Substitutions in a minibinder against a phage Gp138 domain protein

The binder covers a helix near the target's N-terminus, where phenylalanines lie among charged and polar residues, and also reaches an arginine in a loop. The target is a phage protein Gp138 N-terminal domain-containing protein from bacteria, and the sequence shown may be one domain of it. The binder is a helical miniprotein of 63 residues.

Target sequence: MAKETRFFDGFARHIKLSIHTFAPARILSYDKAKQEAVIELLFKSVDRDGNAESYPPIEKVPVLGMRYELASSGVNISGLLADGTNVNGANATLSSREPFVMIPSFKPNDIVFVAFADRALDNLQNKPFDPDSHRTHSLVDAVIIGGYQLT

Starting binder sequence: SSEDETILAMAYNYIRFYAKLFGKDSPEFKEFLEWMAGELKDFLPGLSGKEIDRFIDSIVESI

Predicted structure:
């Protein structure tokens, strides 16, 4: 392979690896009240000498959520009811279908997938906005999108 | 050599391109410059580390 082609190939690979998009991570700690985690990316980076190095932990990583509404008042539930009754797959009818929030429940060593925003999230608003940082596809703009179960 | 001049010209363009993509003040660009210095040392063994650093610094100053 020509010298110039090898030089370009190295540059192209460096760019692709600098554009962070989507990656698995391990939960190091989770703050349930803030719905934020400290995570460790599971892919290693490889330095110029071919040594694999872990990325530093990423702090204050938010979790994506959604407000849910049931399609019907009928639900199938398992668990401990407020009156102390254990149920396993019981059918129930809710008295209300008001939208509700499911609060994420992560523990240390859980595996999650993380997306990295196109641009900086520092001044995110509930209207169109111009980011006040020039970051793009940066590790610091990580958001947890969901848990992943190893089989 | 002609290949060496080509590599330096490519590096010039790559440094400017990377700065445009990530911003010249970004941590990504600073990390890239360290990576590029290593690449130039490998591809241009006739240049010293100081010569490479001066080449890179002159380009960064021109941005």
């Amino acid at each position: 392979m020509a010298k110039e082609t090898r030089f370009f190939d190295g540059f192209a690979r460096h760019i692709k690896l600098s554009i962070h998009t989507f990656a698995p991570a391990r939960i190091l700690s989770y703050d349930k009240a803030k719905q934020e985690a400290v995570i460790e990316l599971l892919f290693k980076s490889v330095d110029r000498d071919g040594n694999a190095e872990s990325y530093p932990p990423i702090e204050k990583v938010p979790v994506l959520g959604m407000r849910y509404e049931l399609a019907s008042s009928g639900v199938n539930i398992s668990g401990l009811l407020a009156d102390g009754t254990n149920v396993n797959g019981a059918n129930a009818t809710l008295s209300s279908r008001e939208p509700f929030v499911m609060i994420p429940s992560f523990k240390p060593n859980d595996i999650v997938f993380v997306a990295f925003a196109d641009r900086a999230l520092d001044n995110l608003q509930n209207k169109p906005f111009d980011p006040d940082s020039h970051r793009t596809h940066s590790l610091v703009d990580a958001v947890i999108i969901g848990g992943y179960q190893l089989t | 050599s002609s290949e060496d001049e080509t590599i330096l010209a490519m590096a010039y363009n790559y440094i400017r391109f990377y700065a445009k993509l990530f911003g010249k003040d970004s941590p990504e660009f600073k990390e890239f410059l360290e990576w590029m210095a290593g690449e130039l040392k490998d591809f241009l063994p006739g240049l010293s580390g100081k010569e490479i650093d001066r080449f890179i610094d002159s380009i960064v100053e021109s941005i």

All structures and binding effects described here are computed predictions, and none has been measured. Each step alters the working design, meaning the best design so far, and is compared with it.

Q: What does Trp35Ile, in the binder's second helix, do?

A: Predicted binding is much weaker. The tryptophan lies against target Gly10, Phe11, His14 and Arg48, and with isoleucine the binder cannot be placed reliably. A small branched side chain probably cannot cover the same surface as the broad ring.

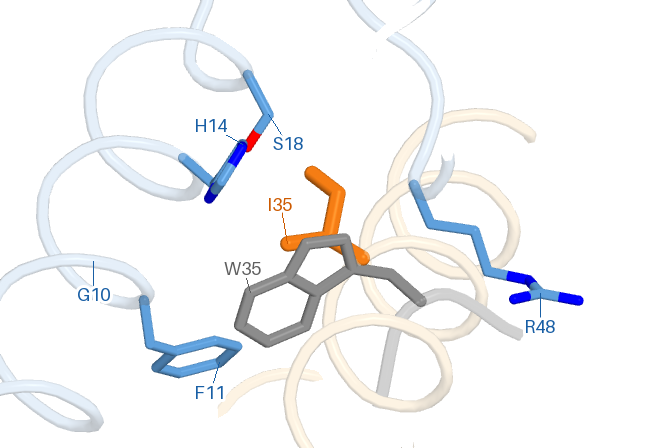
Trp35Ile is shown with the old side chain in gray, the new one in orange, and target Gly10, Phe11, His14, Ser18 and Arg48 in blue. Only one of the repeated predictions is pictured each time, with dashes for its possible hydrogen bonds; the description keeps to bonds found in a majority of the models.

Q: How does Tyr14Lys, in the first helix, fare?

A: It is predicted to weaken binding greatly. The tyrosine nestles among target Phe7, Phe8 and Phe11, whereas the lysine variant has no dependable bound structure. A flexible, charged side chain is likely a poor partner for this aromatic cluster.

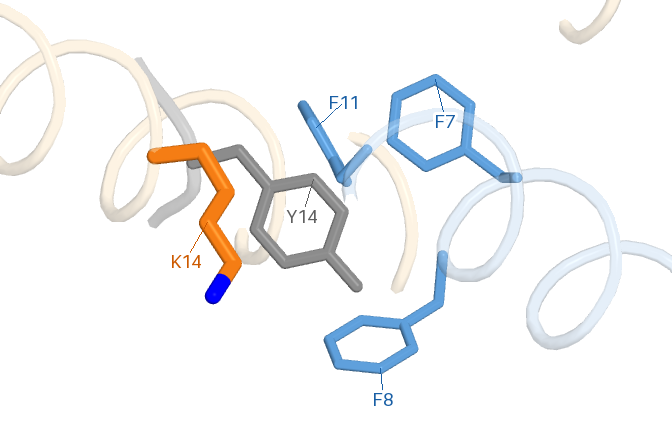
Tyr14Lys is shown with target Phe7, Phe8 and Phe11.

Q: What follows from Met10Gly in the first helix?

A: The modelled interaction gets weaker. Methionine touches target Glu4, Phe7 and Phe8, while glycine only grazes Phe8. Binder Ala11 and Phe17 also lose contact with target phenylalanines, although binder Thr6 and Tyr18 gain some. Glycine probably leaves a gap and may loosen the helix.

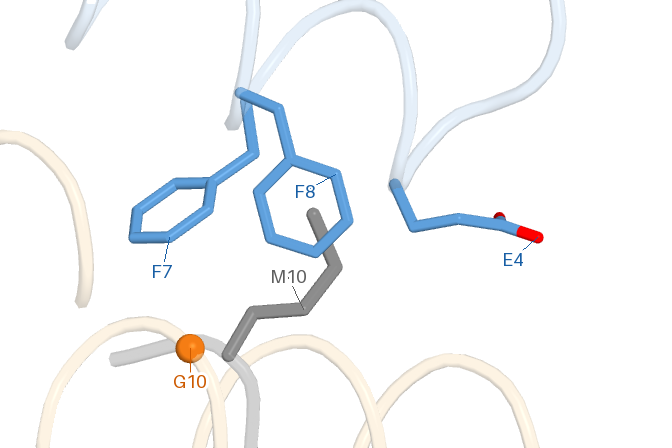
Met10Gly is shown with target Glu4, Phe7 and Phe8.

Q: What happens with Ile7His and Ala11Met together in the first helix?

A: Predicted binding is sharply reduced. Both original residues touch target Phe7, and the isoleucine also meets target Lys3 and Glu4. The variant gives no trustworthy arrangement of the complex. Histidine's polarity or methionine's bulk could spoil the fit, but their effects cannot be separated.

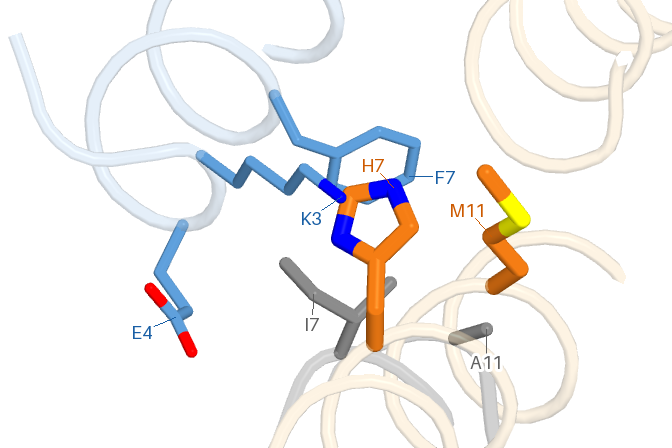
Ile7His and Ala11Met are shown with target Lys3, Glu4 and Phe7.

Q: What is the effect of Trp35Asn with Gly38Trp in the second helix?

A: The pair is predicted to be very harmful. It removes the ring that spans target Gly10, Phe11, His14 and Arg48, and adds bulk where the glycine backbone hydrogen-bonds to Arg48. No reliable complex emerges, suggesting that a tryptophan one turn along cannot stand in for the original.

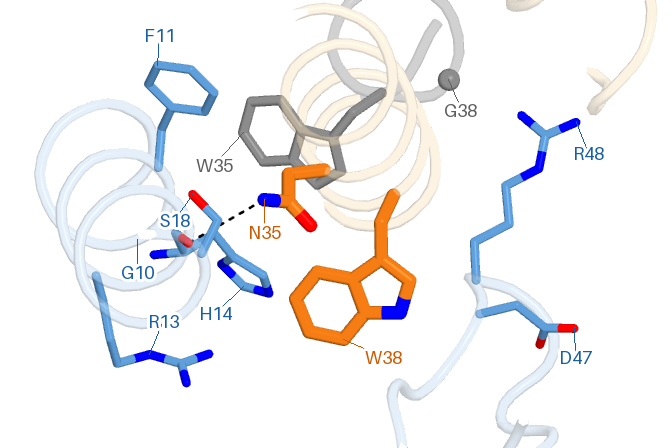
Trp35Asn and Gly38Trp are shown with target residues including Phe11, His14 and Arg48.

Q: How does the binder respond to Glu3Lys with Trp35Val?

A: Predicted binding is far weaker. Binder Glu3, in the first helix, touches target Lys3 and sits near the like charge of target Glu4. Any relief from reversing that charge is hidden, because the variant's placement is uncertain. Given the Trp35Ile result, losing the tryptophan is the likelier cause.

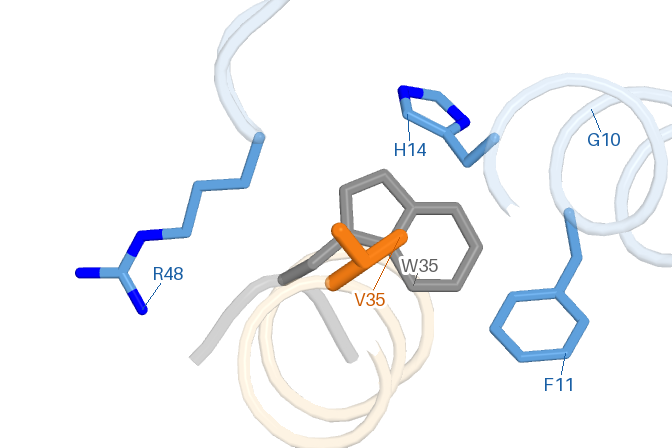
Trp35Val is shown with target Gly10, Phe11, His14 and Arg48.

Q: What do Phe32Ser and Trp35Leu do in the second helix?

A: They are predicted to weaken binding severely. Both original rings rest on target Phe11 and His14, and without them the binder finds no convincing position. Keeping position 35 hydrophobic appears insufficient, though the serine may share the blame.

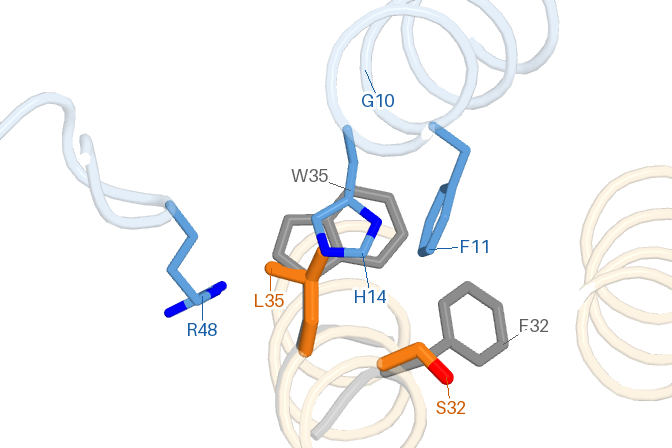
Phe32Ser and Trp35Leu are shown with target Gly10, Phe11, His14 and Arg48.

Q: What comes of Tyr14Ser with Ile59Val?

A: Predicted binding is reduced. Serine keeps the tyrosine's contact with target Phe11 but loses Phe7 and Phe8, and new hydrogen bonds elsewhere, to target Thr136 and Leu139, do not compensate. Binder position 59, in the third helix, has no lasting target contact in either form, so the missing ring is the probable cause.

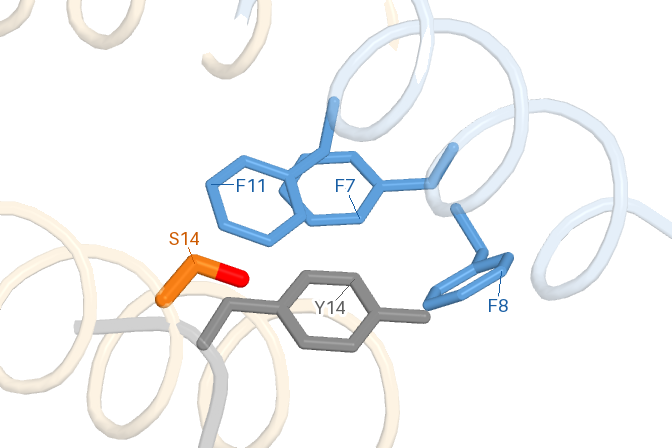
Tyr14Ser is shown with target Phe7, Phe8 and Phe11.

Q: What does Phe32Asn do in the second helix?

A: Predicted binding is stronger. Phenylalanine leans on target Phe11 and His14, whereas asparagine hydrogen-bonds to target Ser18. Binder Tyr18 trades its contacts with target His14 and Ser18 for one with Phe11, and binder Leu21 now touches target Ile15 and makes a backbone hydrogen bond to target Thr136. The small amide seems to suit the serine while letting its neighbours resettle. Phe32Asn enters the working design.

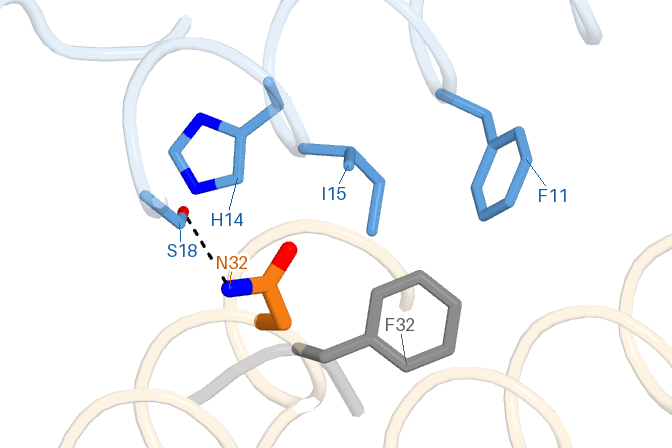
Phe32Asn is shown with target Phe11, His14, Ile15 and Ser18.

Q: How do Glu3Gln and Met10Gln fare in the first helix?

A: The modelled interaction gets stronger. Binder Gln3 touches target Lys3 and no longer puts a negative charge near target Glu4. Binder Gln10 gives up target Phe8 but stays against Glu4 and Phe7, adding a hydrogen bond to the Glu4 backbone. Less repulsion, the new bond or both could be responsible. Both substitutions are carried forward.

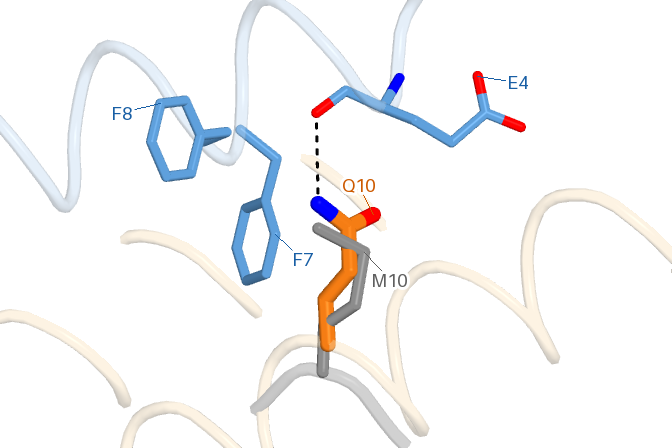
Met10Gln is shown with target Glu4, Phe7 and Phe8.

Q: What happens with Phe22Ser and Asn32Tyr?

A: Predicted binding is greatly reduced. Binder Phe22, in the first helix, covers target Ile15 and Ser18, while serine merely brushes target residues 134 to 136. Tyrosine restores ring contacts with target Phe11 and His14 but forfeits the bond to Ser18, and binder Glu31 loses its hydrogen bond to target His14. Either substitution could account for the decline.

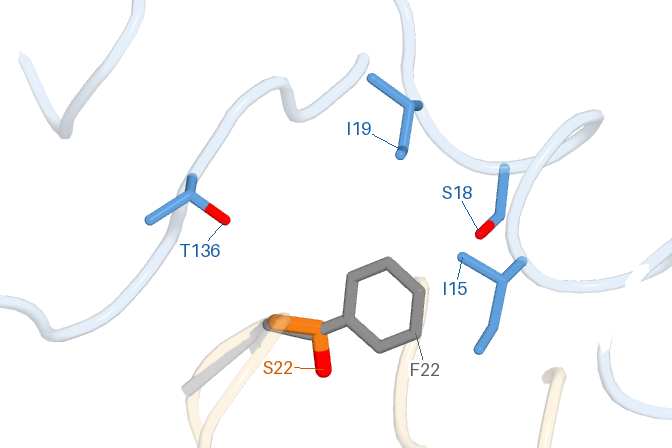
Phe22Ser is shown with target Ile15, Ser18, Ile19 and Thr136.

Q: What is the result of Phe17Tyr with Glu31Asp?

A: The combination is predicted to be harmful. In the first helix, tyrosine meets target Phe11 and Ile15 just as phenylalanine does. In the second, the shorter aspartate hardly reaches target His14 and loses glutamate's hydrogen bond. That is the visible loss, although the added hydroxyl may also cost something beside hydrophobic residues.

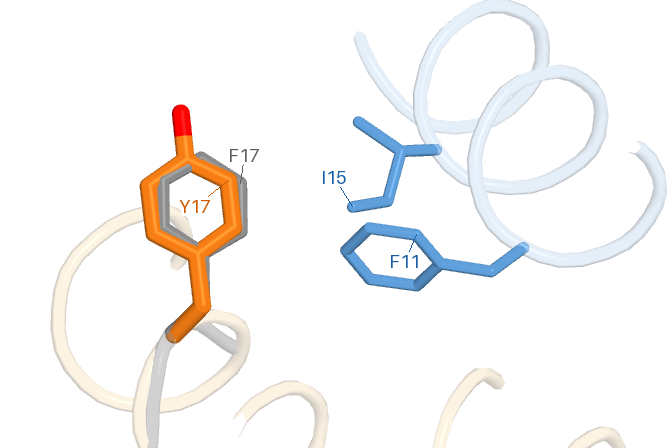
Phe17Tyr is shown with target Phe11 and Ile15.

Q: What does Trp35Ile do now that the working design carries Gln3, Gln10 and Asn32?

A: Predicted binding is again much weaker. With the ring gone from target Gly10, Phe11, His14 and Arg48, the complex cannot be modelled with confidence. The gains elsewhere apparently do not make the tryptophan dispensable.

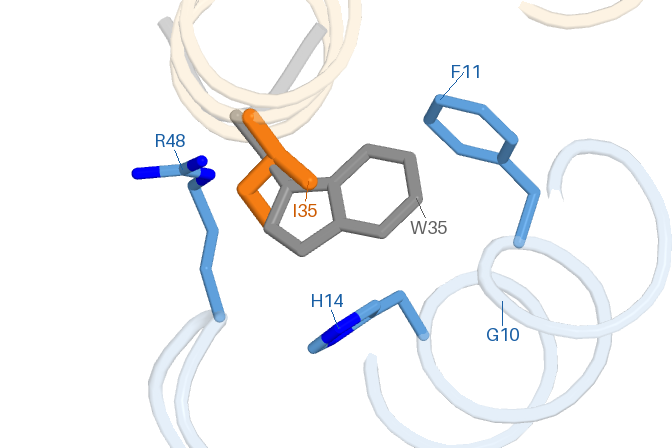
Trp35Ile is shown with target Gly10, Phe11, His14 and Arg48.

Q: And what about Trp35Ser?

A: The modelled interaction gets far weaker. Serine retains target His14 but loses Gly10, Phe11 and Arg48, and the hydrogen bond from binder Glu31 to target His14 disappears. This supports the idea that the site needs a large, flat side chain.

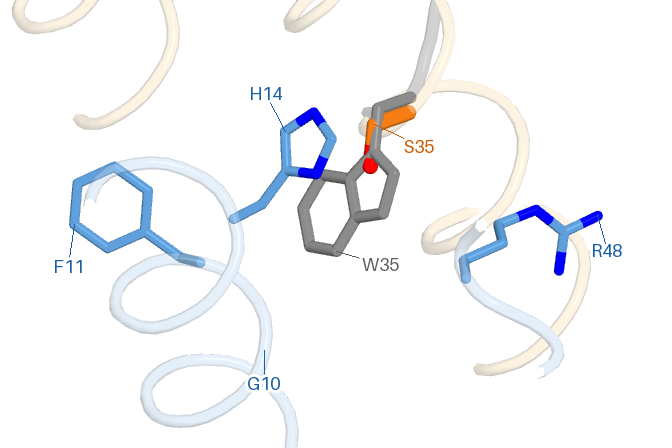
Trp35Ser is shown with target Gly10, Phe11, His14 and Arg48.

Q: How does Phe43Ala, in the second helix, affect the design?

A: It is predicted to weaken binding greatly. The backbone hydrogen bond to target Lys3 survives, but the ring's packing against target Lys3, Arg6 and Phe7 is gone. New contacts elsewhere do not make up for it, so the ring probably anchors this end of the interface.

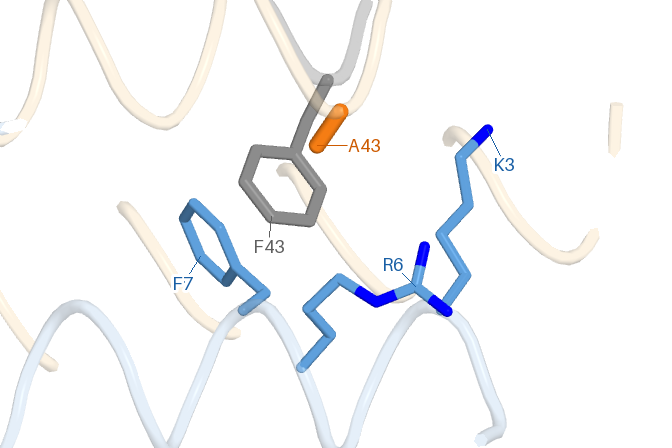
Phe43Ala is shown with target Lys3, Arg6 and Phe7.

Q: What follows from Ser26Glu, in a binder loop, with Asp42Glu in the second helix?

A: Predicted binding is much weaker. Binder Glu26 keeps serine's contact with target Arg135 and adds a hydrogen bond to target Ser133, while binder Glu42 preserves the salt bridge to target Arg48. These local contacts do not explain the result. Farther away, some packing against target Lys3, Glu4 and Ile15 is lost as new hydrogen bonds form.

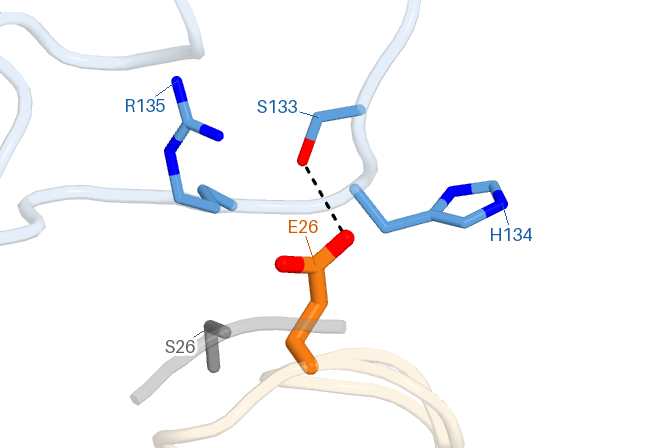
Ser26Glu is shown with target Ser133, His134 and Arg135.

Q: What does Met36Ile do in the second helix?

A: Predicted binding is essentially unchanged. Both side chains touch target Phe7, which suggests that either hydrophobic shape serves. The working design keeps methionine.

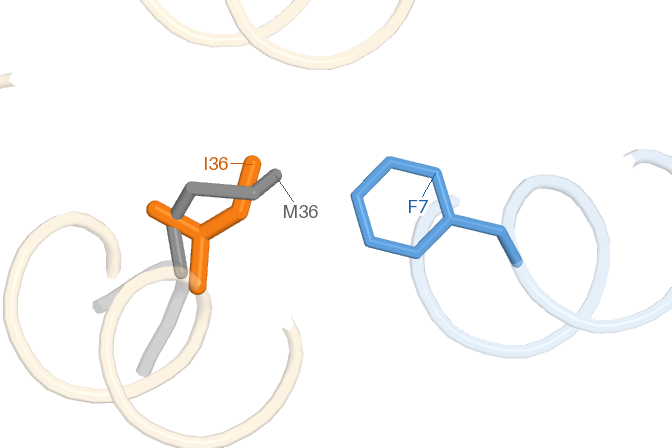
Met36Ile is shown with target Phe7.

Q: How do Asn32Gln and Met36Leu fare together?

A: They are predicted to be very harmful. Glutamine still hydrogen-bonds to target Ser18 and adds target His14, and leucine still meets target Phe7. However, binder Glu31 loses its bond to target His14, and binder Gln10 its packing against target Glu4. The longer amide may compete for the histidine, but the contacts do not clearly explain so large an effect.

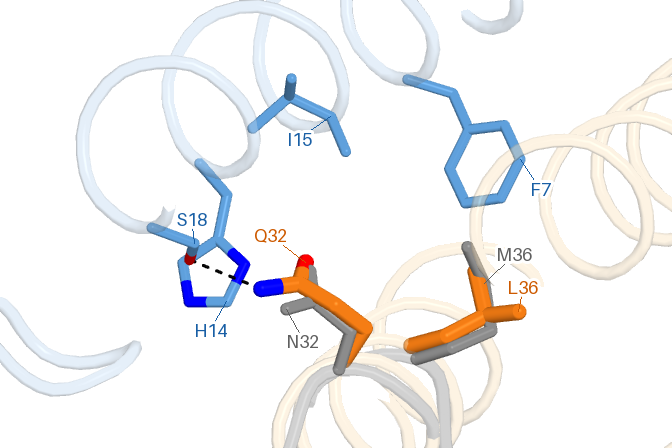
Asn32Gln and Met36Leu are shown with target Phe7, His14, Ile15 and Ser18.

Q: What comes of Thr6Ile with Asp42Lys?

A: The modelled interaction gets much weaker. In the first helix, isoleucine touches target Glu4 as threonine does. Lysine loses aspartate's salt bridge to target Arg48, and binder Gly38 and Glu39 let go of that arginine too. Charge repulsion is the likely reason, although Asp42Lys is not tested alone.

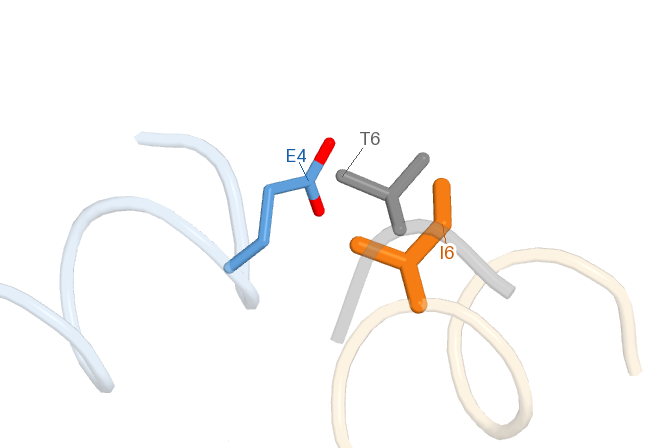
Thr6Ile is shown with target Glu4.

The best design overall carries Glu3Gln, Met10Gln and Phe32Asn, and its predicted binding is much stronger than that of the starting binder. Its interface is modelled with confidence and includes contacts between binder residues 25 to 28 and the target loop running from Ser133 to Val140.

Final binder sequence: SSQDETILAQAYNYIRFYAKLFGKDSPEFKENLEWMAGELKDFLPGLSGKEIDRFIDSIVESI

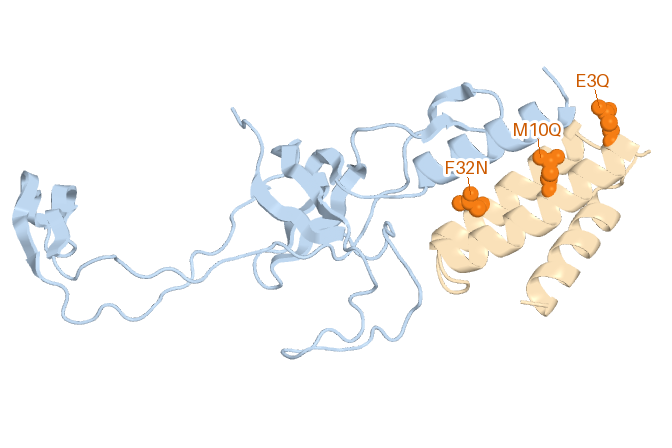
The whole final complex shows the target in pale blue and the binder in pale orange, with side chains that differ from the start as orange spheres.

The predictions favor a binder that covers the target's phenylalanine-rich helix with large aromatic side chains. The clearest cases are binder Trp35 over target Gly10, Phe11 and His14, binder Tyr14 among target Phe7, Phe8 and Phe11, and binder Phe43 against target Lys3, Arg6 and Phe7. Binder position 36 accepts methionine or isoleucine, and paired substitutions suggest keeping binder Ile7, Ala11 and Phe22.

Around this core, the predictions favor well-matched polar groups: a short amide at binder position 32 for target Ser18 and, as a pair, glutamines at binder positions 3 and 10 near target Glu4. Less directly, they support binder Glu31 for target His14 and binder Asp42 for target Arg48. They argue against shrinking the aromatic anchors, putting glycine at binder position 10 or facing target Arg48 with a positive charge.